# Fitting a minibinder to a cupin

The target, a cupin type-2 domain-containing protein from Alphaproteobacteria: MPKLDLAAIPQTNATGYPAPFDAPVQGRWYRRLAPAAGMTQLKASHVVLKPGAWSSQRHWHRDIDELLVMVSGEAVLVDDAGEQVIHPGDIIAWPAGVENGHHLQNRSDEDCVFVVAAAGDYESDGGEYPDIDMVFDPDGYARKDGTRYETDRIP

The starting minibinder, 64 residues long: DEEEELRAMGLTEEEIEDVFYRMKMYRSELGGSRYSPKQKHLLMKEVAEEVLEDRRQGRPLRHR

The two are predicted to dock like this:
């Protein structure tokens, strides 16, 4: 059935981020929409951010476009230009290869909800987290000097 | 190598392709989420068991 039944899709707060970078995303609850729908060329998540939670560490992608639609509540977009409040109906787009590290923070006292979709070259993609000593590539996370972070969790 | 490990588990070449296909579907897209080599290896084994269970239940491959 093309209308997704969100209640039937597993929700998780799992993250692949190594400690201590996982702490700010513990209140990020998401459903993976692509596997639920059998979609293979587009990835998407339905995301609920609890008060105080971050959508991610601030980051950019080399080979992935991202498109975000705010559904309810509000969040603060943080990027190289500063901070701005994102309201329901607002749309944010981040083209691949633009090195403007970005994320959302829920600084309100209520949940916010957004849908984020992504497409591009997942096999080659990598990127950087400007605020912390971490980069990502197809094999996982590394420090900026190239040494690897280790984790045995599956996100 | 990973393909040799999957063959040793009893998967056919088409099933091995399906394992790697499914692993792409399970990648997280939030905030640059990636698997470490250890996490990828664990996921690969879990997906391989999923493919073998699909075979036992007569379910089709997903990569087609």
């Amino acid at each position: 059935m093309p209308k997704l039944d969100l209640a039937a899709i597993p929700q998780t707060n799992a993250t692949g981020y190594p400690a201590p970078f996982d702490a700010p995303v513990q209140g990020r609850w998401y459903r993976r929409l692509a596997p639920a729908a059998g979609m293979t060329q587009l990835k998407a998540s339905h995301v609920v951010l609890k008060p105080g939670a971050w959508s991610s560490q601030r980051h950019w992608h080399r080979d992935i476009d991202e498109l975000l639609v705010m559904v309810s509540g509000e969040a603060v977009l943080v990027d190289d230009a500063g901070e701005q409040v994102i309201h329901p109906g607002d749309i944010i787009a981040w083209p691949a290869g633009v090195e403007n590290g970005h994320h959302l923070q829920n600084r309100s006292d209520e949940d916010c909800v957004f849908v984020v979709a992504a497409a591009g070259d997942y096999e080659s993609d990598g990127g950087e987290y400007p605020d912390i000593d971490m980069v990502f590539d197809p094999d996982g996370y590394a420090r900026k000097d190239g040494t690897r972070y280790e984790t045995d969790r599956i996100p | 190598d990973e393909e040799e490990e999957l063959r040793a588990m009893g998967l056919t070449e088409e099933e091995i392709e399906d394992v790697f296909y499914r692993m792409k579907m399970y990648r997280s897209e939030l905030g640059g989420s990636r698997y470490s080599p250890k996490q990828k290896h664990l996921l690969m084994k879990e997906v391989a068991e999923e493919v073998l269970e699909d075979r036992r239940q007569g379910r089709p491959l997903r990569h087609r």

The site spans target strands bearing Arg28, Tyr30, Arg32 and Lys43, and neighbouring segments rich in tyrosine, proline and aspartate. Every structure and effect described here is computed, not measured.

Each round tests substitutions on the parent, the best design so far. Substituted residues always belong to the binder. The first parent has no reliably predicted position on the target.

## The central loop and helix 2

Round 1 puts arginine in place of Glu29 and aspartate in place of Ser36, both in the loop between helices 2 and 3. Predicted binding is weaker. One charge is reversed and another added, but neither design docks convincingly, so contacts offer no explanation.

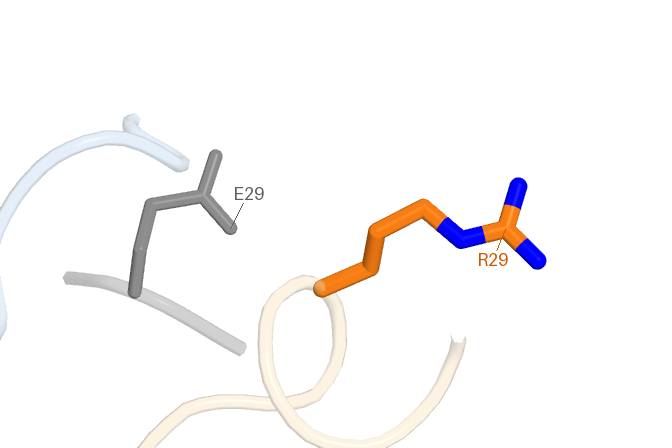
Arginine in place of Glu29, with the old binder overlaid on the new pose and no target residue near enough to draw; close-ups show old side chains gray, new ones orange and target residues blue. These views use one predicted model apiece and draw its polar contacts as dashes; a bond that most other predictions lack is treated as absent in the text.

Round 2 tries leucine in place of Arg27 and serine in place of Tyr35, in the same loop. Predicted binding is essentially unchanged. Shedding a charge and an aromatic ring leaves the placement uncertain, and the starting design remains the parent.

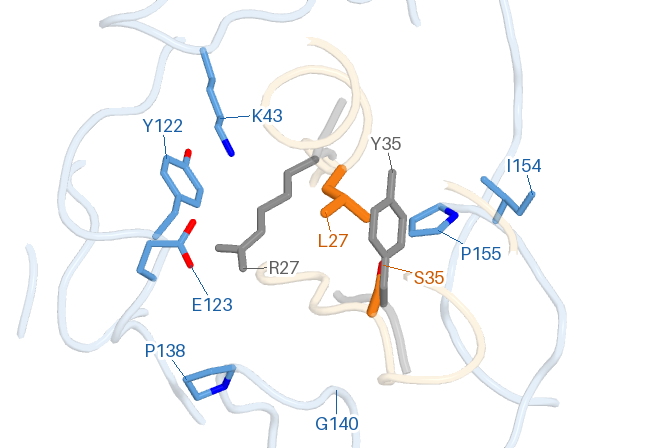
Leucine in place of Arg27 and serine in place of Tyr35, with target residues including Lys43, Tyr122 and Pro155.

Round 3 brings leucine in place of Tyr21, in helix 2, and proline in place of Glu29. The pair is expected to enhance affinity and is carried forward. A defined pose appears, with Leu21 against target Thr40 and Pro29 against target Lys43, Ala44, Ser45 and Val116. Proline restricts the backbone and may preshape the loop, though the credit could equally belong to leucine.

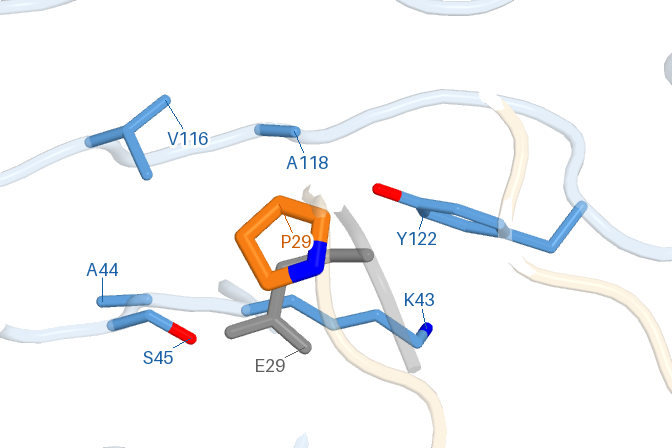
Proline in place of Glu29, with target Lys43, Ala44, Ser45 and Val116.

## The loop and helix 3

Round 4 uses proline in place of loop residue Ser33 and phenylalanine in place of Leu43, in helix 3. The variant comes out behind in the prediction. In the parent, Ser33 grazes target Tyr141 and Leu43 rests on target Ile154; now the docking is uncertain. Either a stiffened backbone or a bulky ring could spoil the fit.

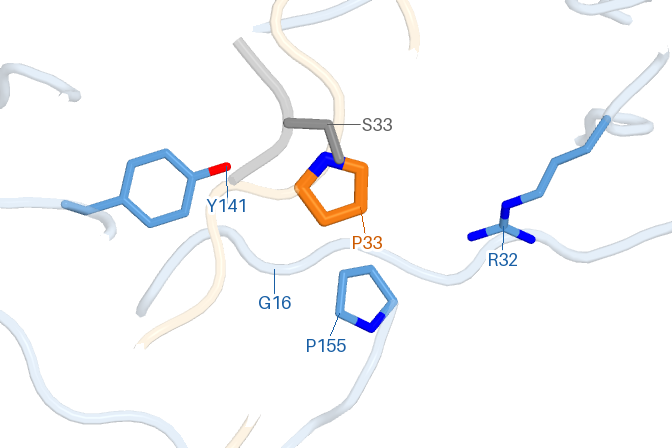
Proline in place of Ser33, overlaid on the parent's pose, with target Gly16, Arg32, Tyr141 and Pro155.

In round 5, serine in place of loop residue Gly32 and leucine in place of Lys40, in helix 3, are predicted to destabilize the complex. Gly32's backbone hydrogen-bonds to target Tyr129 and Tyr141, while Lys40 bonds to the backbone of target Pro138 and forms a salt bridge with target Asp139. Leucine can do neither job, and serine may crowd the loop. No dependable pose remains.

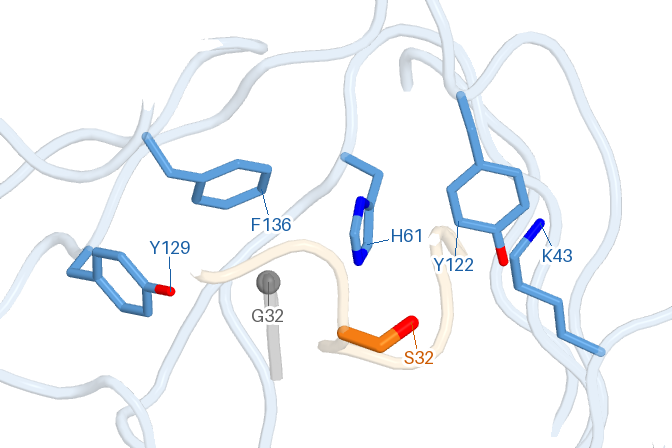
Serine in place of Gly32, overlaid on the parent's pose, with target residues including His61, Tyr129 and Phe136.

Round 6 introduces glutamine in place of Arg27 and phenylalanine in place of Gln39, in helix 3. Predicted binding is much stronger, making this the new parent. Arg27's contacts with target Lys43 and Tyr122 give way to a backbone hydrogen bond to that lysine, which may prefer an uncharged neighbour. Position 39 trades polar contact with target Arg153 for hydrophobic contact with target Ile154.

Elsewhere, binder Lys24, Met25 and Leu30 gain contacts with target Glu123, Tyr122 and Ser45 respectively, while helix 3 loses its salt bridges to target Asp139 and Asp152. The gain may reflect this wider resettling, and neither substitution can claim it alone.

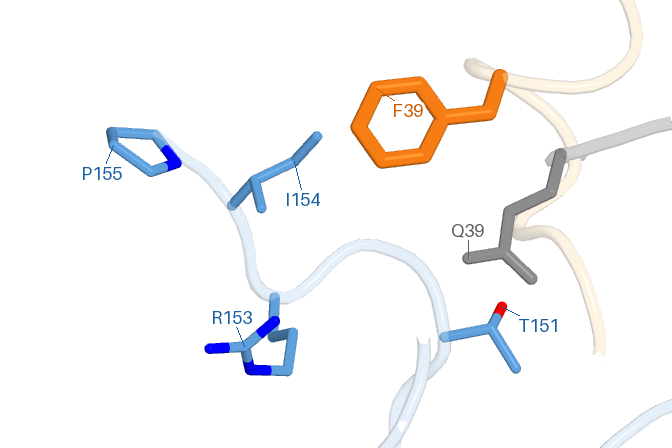
Phenylalanine in place of Gln39, with target Thr151, Arg153, Ile154 and Pro155.

## The loop and its flanking helices

Round 7 places glycine in place of Lys24, in helix 2, and glutamate in place of Tyr35. This is expected to reduce affinity sharply. Lys24 lies along target Tyr122 and Glu123, its backbone bonded to target Lys43, and Tyr35 hydrogen-bonds to target Arg32. The variant has no settled position. Glycine removes the side chain and may loosen the helix, and a charge that could suit the arginine does not rescue the pair.

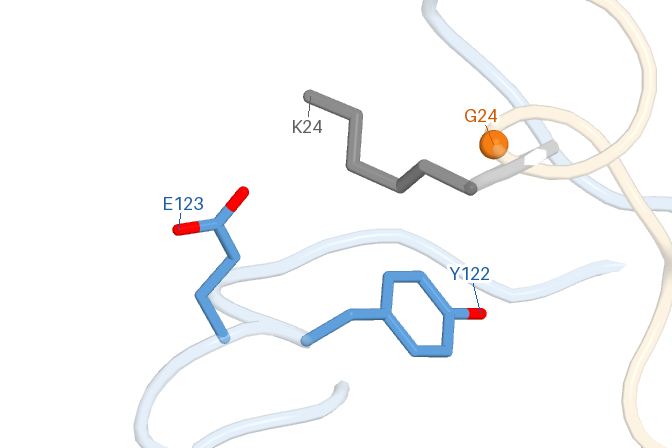
Glycine in place of Lys24, with target Tyr122 and Glu123.

With leucine in place of Gln27 and proline in place of Gly32, round 8 comes out far behind in the prediction. The parent's backbone bonds to target Lys43 and Tyr141 at these positions, but the variant cannot be placed reliably. Proline lacks an amide hydrogen and cannot adopt many of glycine's conformations, making it a plausible culprit.

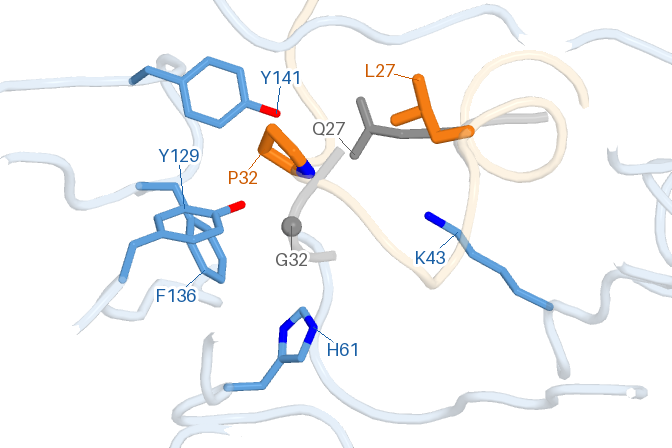
Proline in place of Gly32 and leucine in place of Gln27, with target residues including Lys43, Tyr129 and Tyr141.

Round 9 tests tyrosine in place of Gly31 and tryptophan in place of Arg34, both in the loop. Together they are predicted to be very harmful. Gly31's backbone bonds to target Tyr17 and Tyr129. Arg34 bonds to the backbones of target Asp125 and Asp137 and lies against target Phe136, Gly140 and Tyr141. In the shifted pose, Tyr31 moves to target Arg28, Tyr30, Ser45 and Val47, and Trp34 finds no lasting partner. The rings seem unable to reproduce the parent's close polar fit.

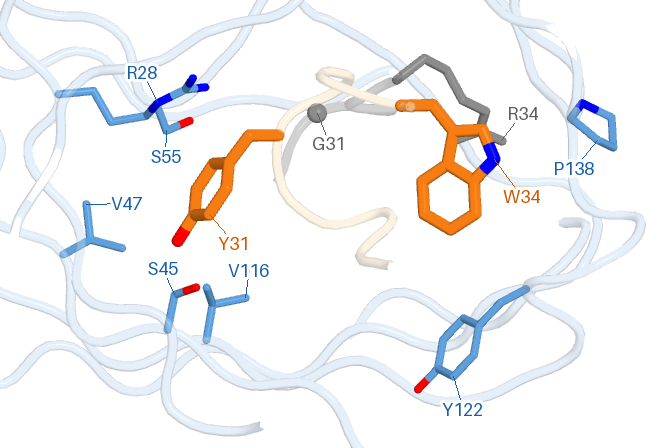
Tyrosine in place of Gly31 and tryptophan in place of Arg34, with target residues including Arg28, Ser45 and Val47.

Round 10 pairs serine in place of Met25, in helix 2, with tryptophan in place of Gly32. Predicted binding is far weaker, and the docking becomes uncertain. Serine is too short to cover target Thr40, Leu42, Lys43 and Tyr122 as methionine does, while tryptophan adds great bulk where Gly32 bonds to target Tyr141.

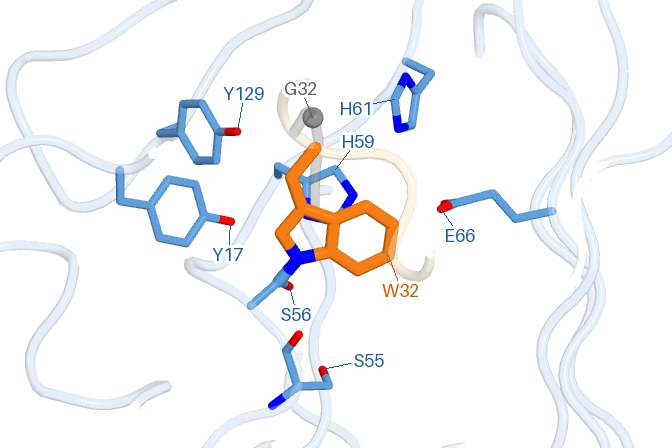
Tryptophan in place of Gly32, with target residues including Tyr17, His59, His61 and Glu66.

In round 11, helix 3 receives tyrosine in place of Phe39 and glutamate in place of Lys40. These are predicted to destabilize the complex severely, leaving no trustworthy pose. Phe39 rests on target Ile154, where a hydroxyl may be unwelcome. Lys40 only brushes target Pro138, but glutamate could be repelled by the target's nearby aspartates.

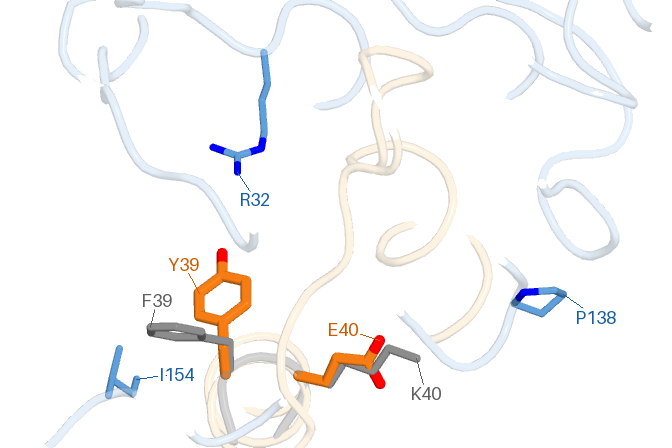
Tyrosine in place of Phe39 and glutamate in place of Lys40, overlaid on the parent's pose, with target Arg32, Pro138 and Ile154.

Round 12 has arginine in place of Gly31 and lysine in place of Arg34, and is expected to reduce affinity greatly. The binder no longer docks clearly. Arginine may not fit where glycine approaches target Tyr17 and Tyr129. Lysine keeps the charge at 34 but lacks the flat, multi-donor group that suits the target backbone at Asp125 and Asp137.

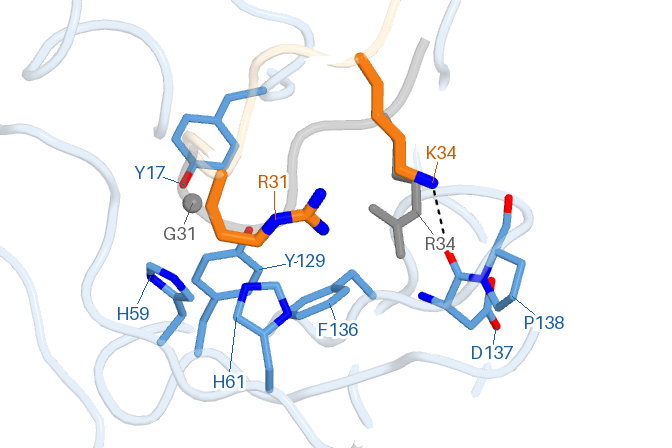
Lysine in place of Arg34 and arginine in place of Gly31, with target residues including Tyr17, Tyr129 and Asp137.

## The tail and the strand-facing surface

Round 13 combines glutamate in place of Lys40 with glutamate in place of Arg62, in the C-terminal tail. Predicted binding is much weaker, with no clear pose. Arg62 touches target Gly38 and donates a hydrogen bond to the backbone of target Pro35, which glutamate cannot do. The charge reversal beside target Pro138 may contribute too.

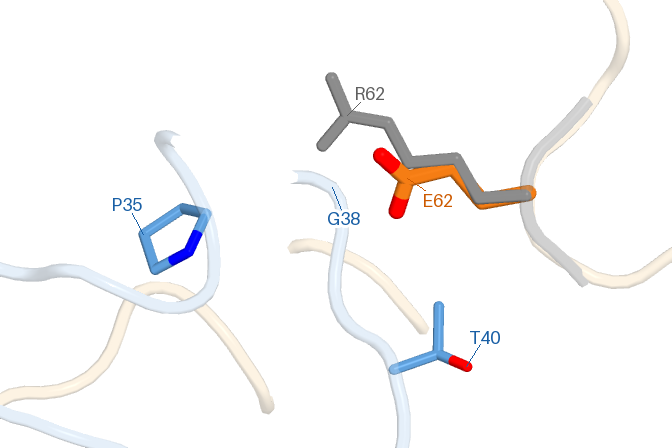
Glutamate in place of Arg62, overlaid on the parent's pose, with target Pro35, Gly38 and Thr40.

For round 14, histidine in place of Lys24 and arginine in place of loop residue Leu30 are predicted to be harmful. His24 keeps the backbone bond to target Lys43 but loses touch with target Glu123. Leu30 covers target Arg28, Tyr30, Ser45 and Val47. Arg30 hydrogen-bonds to that tyrosine but leaves the serine and valine, and its charge sits near target Arg28 and Arg32, where repulsion is likely.

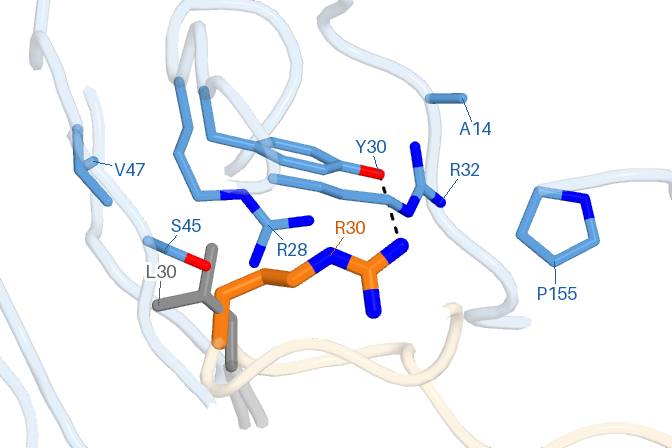
Arginine in place of Leu30, with target residues including Arg28, Tyr30 and Arg32.

Round 15, with glutamate in place of Gln27 and histidine in place of Leu30, falls far behind in the prediction. Neither the backbone bond to target Lys43 nor leucine's contact with the strands can be traced in the now uncertain pose. A polar ring may suit the patch around target Val47 poorly, though glutamate could share the blame.

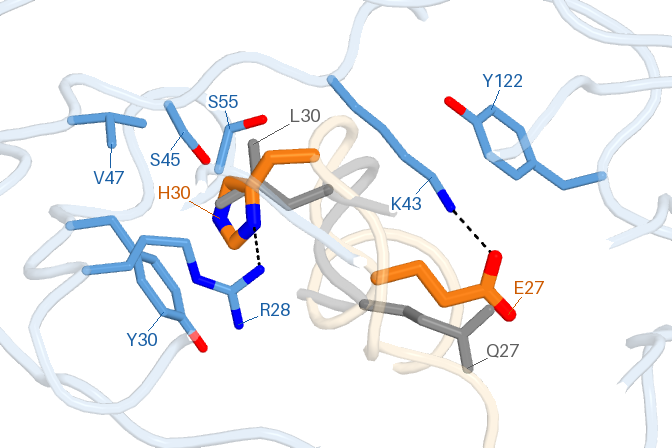
Histidine in place of Leu30 and glutamate in place of Gln27, with target residues including Tyr30, Lys43 and Val47.

Round 16 takes glutamine in place of Arg34 and glutamate in place of Lys40, which are predicted to destabilize the complex strongly. The binder shifts, and Glu40 has no stable partner. Shorter, neutral Gln34 bonds to target Tyr30, abandoning arginine's network around target Asp137 and Tyr141. Binder Leu21 also leaves target Thr40.

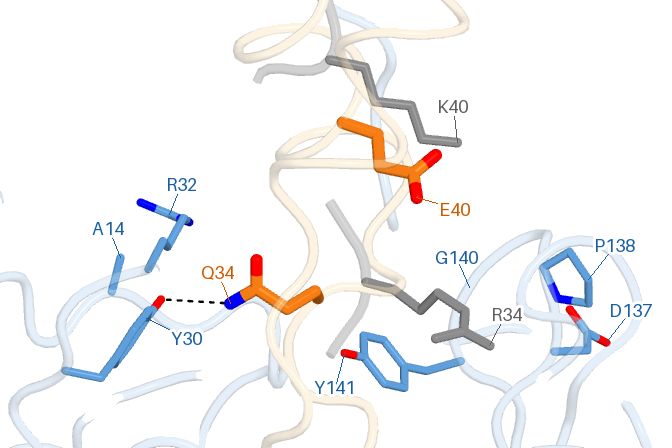
Glutamine in place of Arg34 and glutamate in place of Lys40, with target residues including Tyr30, Asp137 and Tyr141.

Round 17 sets isoleucine in place of Val47, in helix 3, and lysine in place of His63, in the tail. The pair is predicted to be helpful and is carried forward. Neither old residue makes lasting contact with the target, nor does Ile47. Lys63 adds a backbone hydrogen bond to target Thr40, and binder Tyr26 settles against target Arg32. The side chains may act indirectly, since these contacts do not explain why they are preferred.

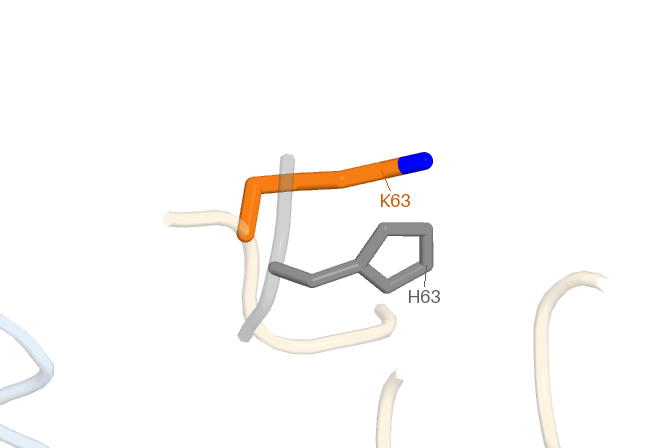
Lysine in place of His63, with no target residue near enough to draw.

Round 18 offers aspartate in place of Met25 and asparagine in place of Lys38, in helix 3. Predicted binding is far weaker. Asp25 gains a salt bridge with target Lys43 and still touches target Thr40, but gives up methionine's contacts with target Gln41, Leu42 and Tyr122. Position 38 only skims target Asp152 either way. The pose shifts, suggesting that an ion pair cannot replace the broad nonpolar contact.

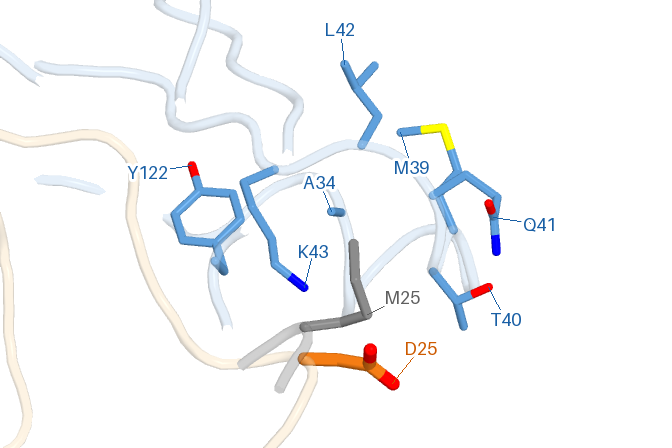
Aspartate in place of Met25, with target residues including Thr40, Leu42, Lys43 and Tyr122.

## The whole interface

The best design comes from round 17 and carries Leu21, Gln27, Pro29, Phe39, Ile47 and Lys63. It has a well-defined modelled interface and much stronger predicted binding than the start.

Its sequence: DEEEELRAMGLTEEEIEDVFLRMKMYQSPLGGSRYSPKFKHLLMKEIAEEVLEDRRQGRPLRKR

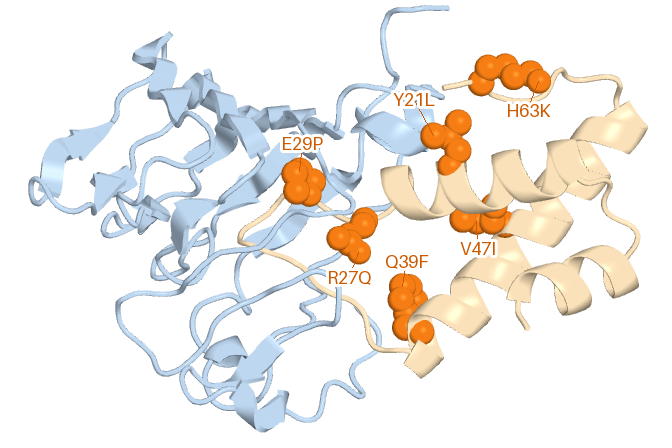
The final complex, with the target pale blue, the binder pale orange and side chains that differ from the start as orange spheres.

Because substitutions came in pairs, preferences at single positions are inferences. The predictions favor a loop with proline at 29, leucine at 30 against the target's strands, and glycines at 31 and 32, whose backbones reach target Tyr17, Tyr129 and Tyr141. They favor arginine at 34 for bonding to the target backbone, and neutral glutamine at 27 beside target Lys43.

Around that loop, the favored design has nonpolar Leu21 and Met25 near target Thr40, Lys24 along target Tyr122 and Glu123, Tyr26 and Tyr35 at target Arg32, and Phe39 on target Ile154, with Arg62 and Lys63 attaching the tail. The predictions argue against side chains at 31 or 32, replacements for Arg34, short polar residues at 25, polar or positive ones at 30, and acidic ones at 40 or 62.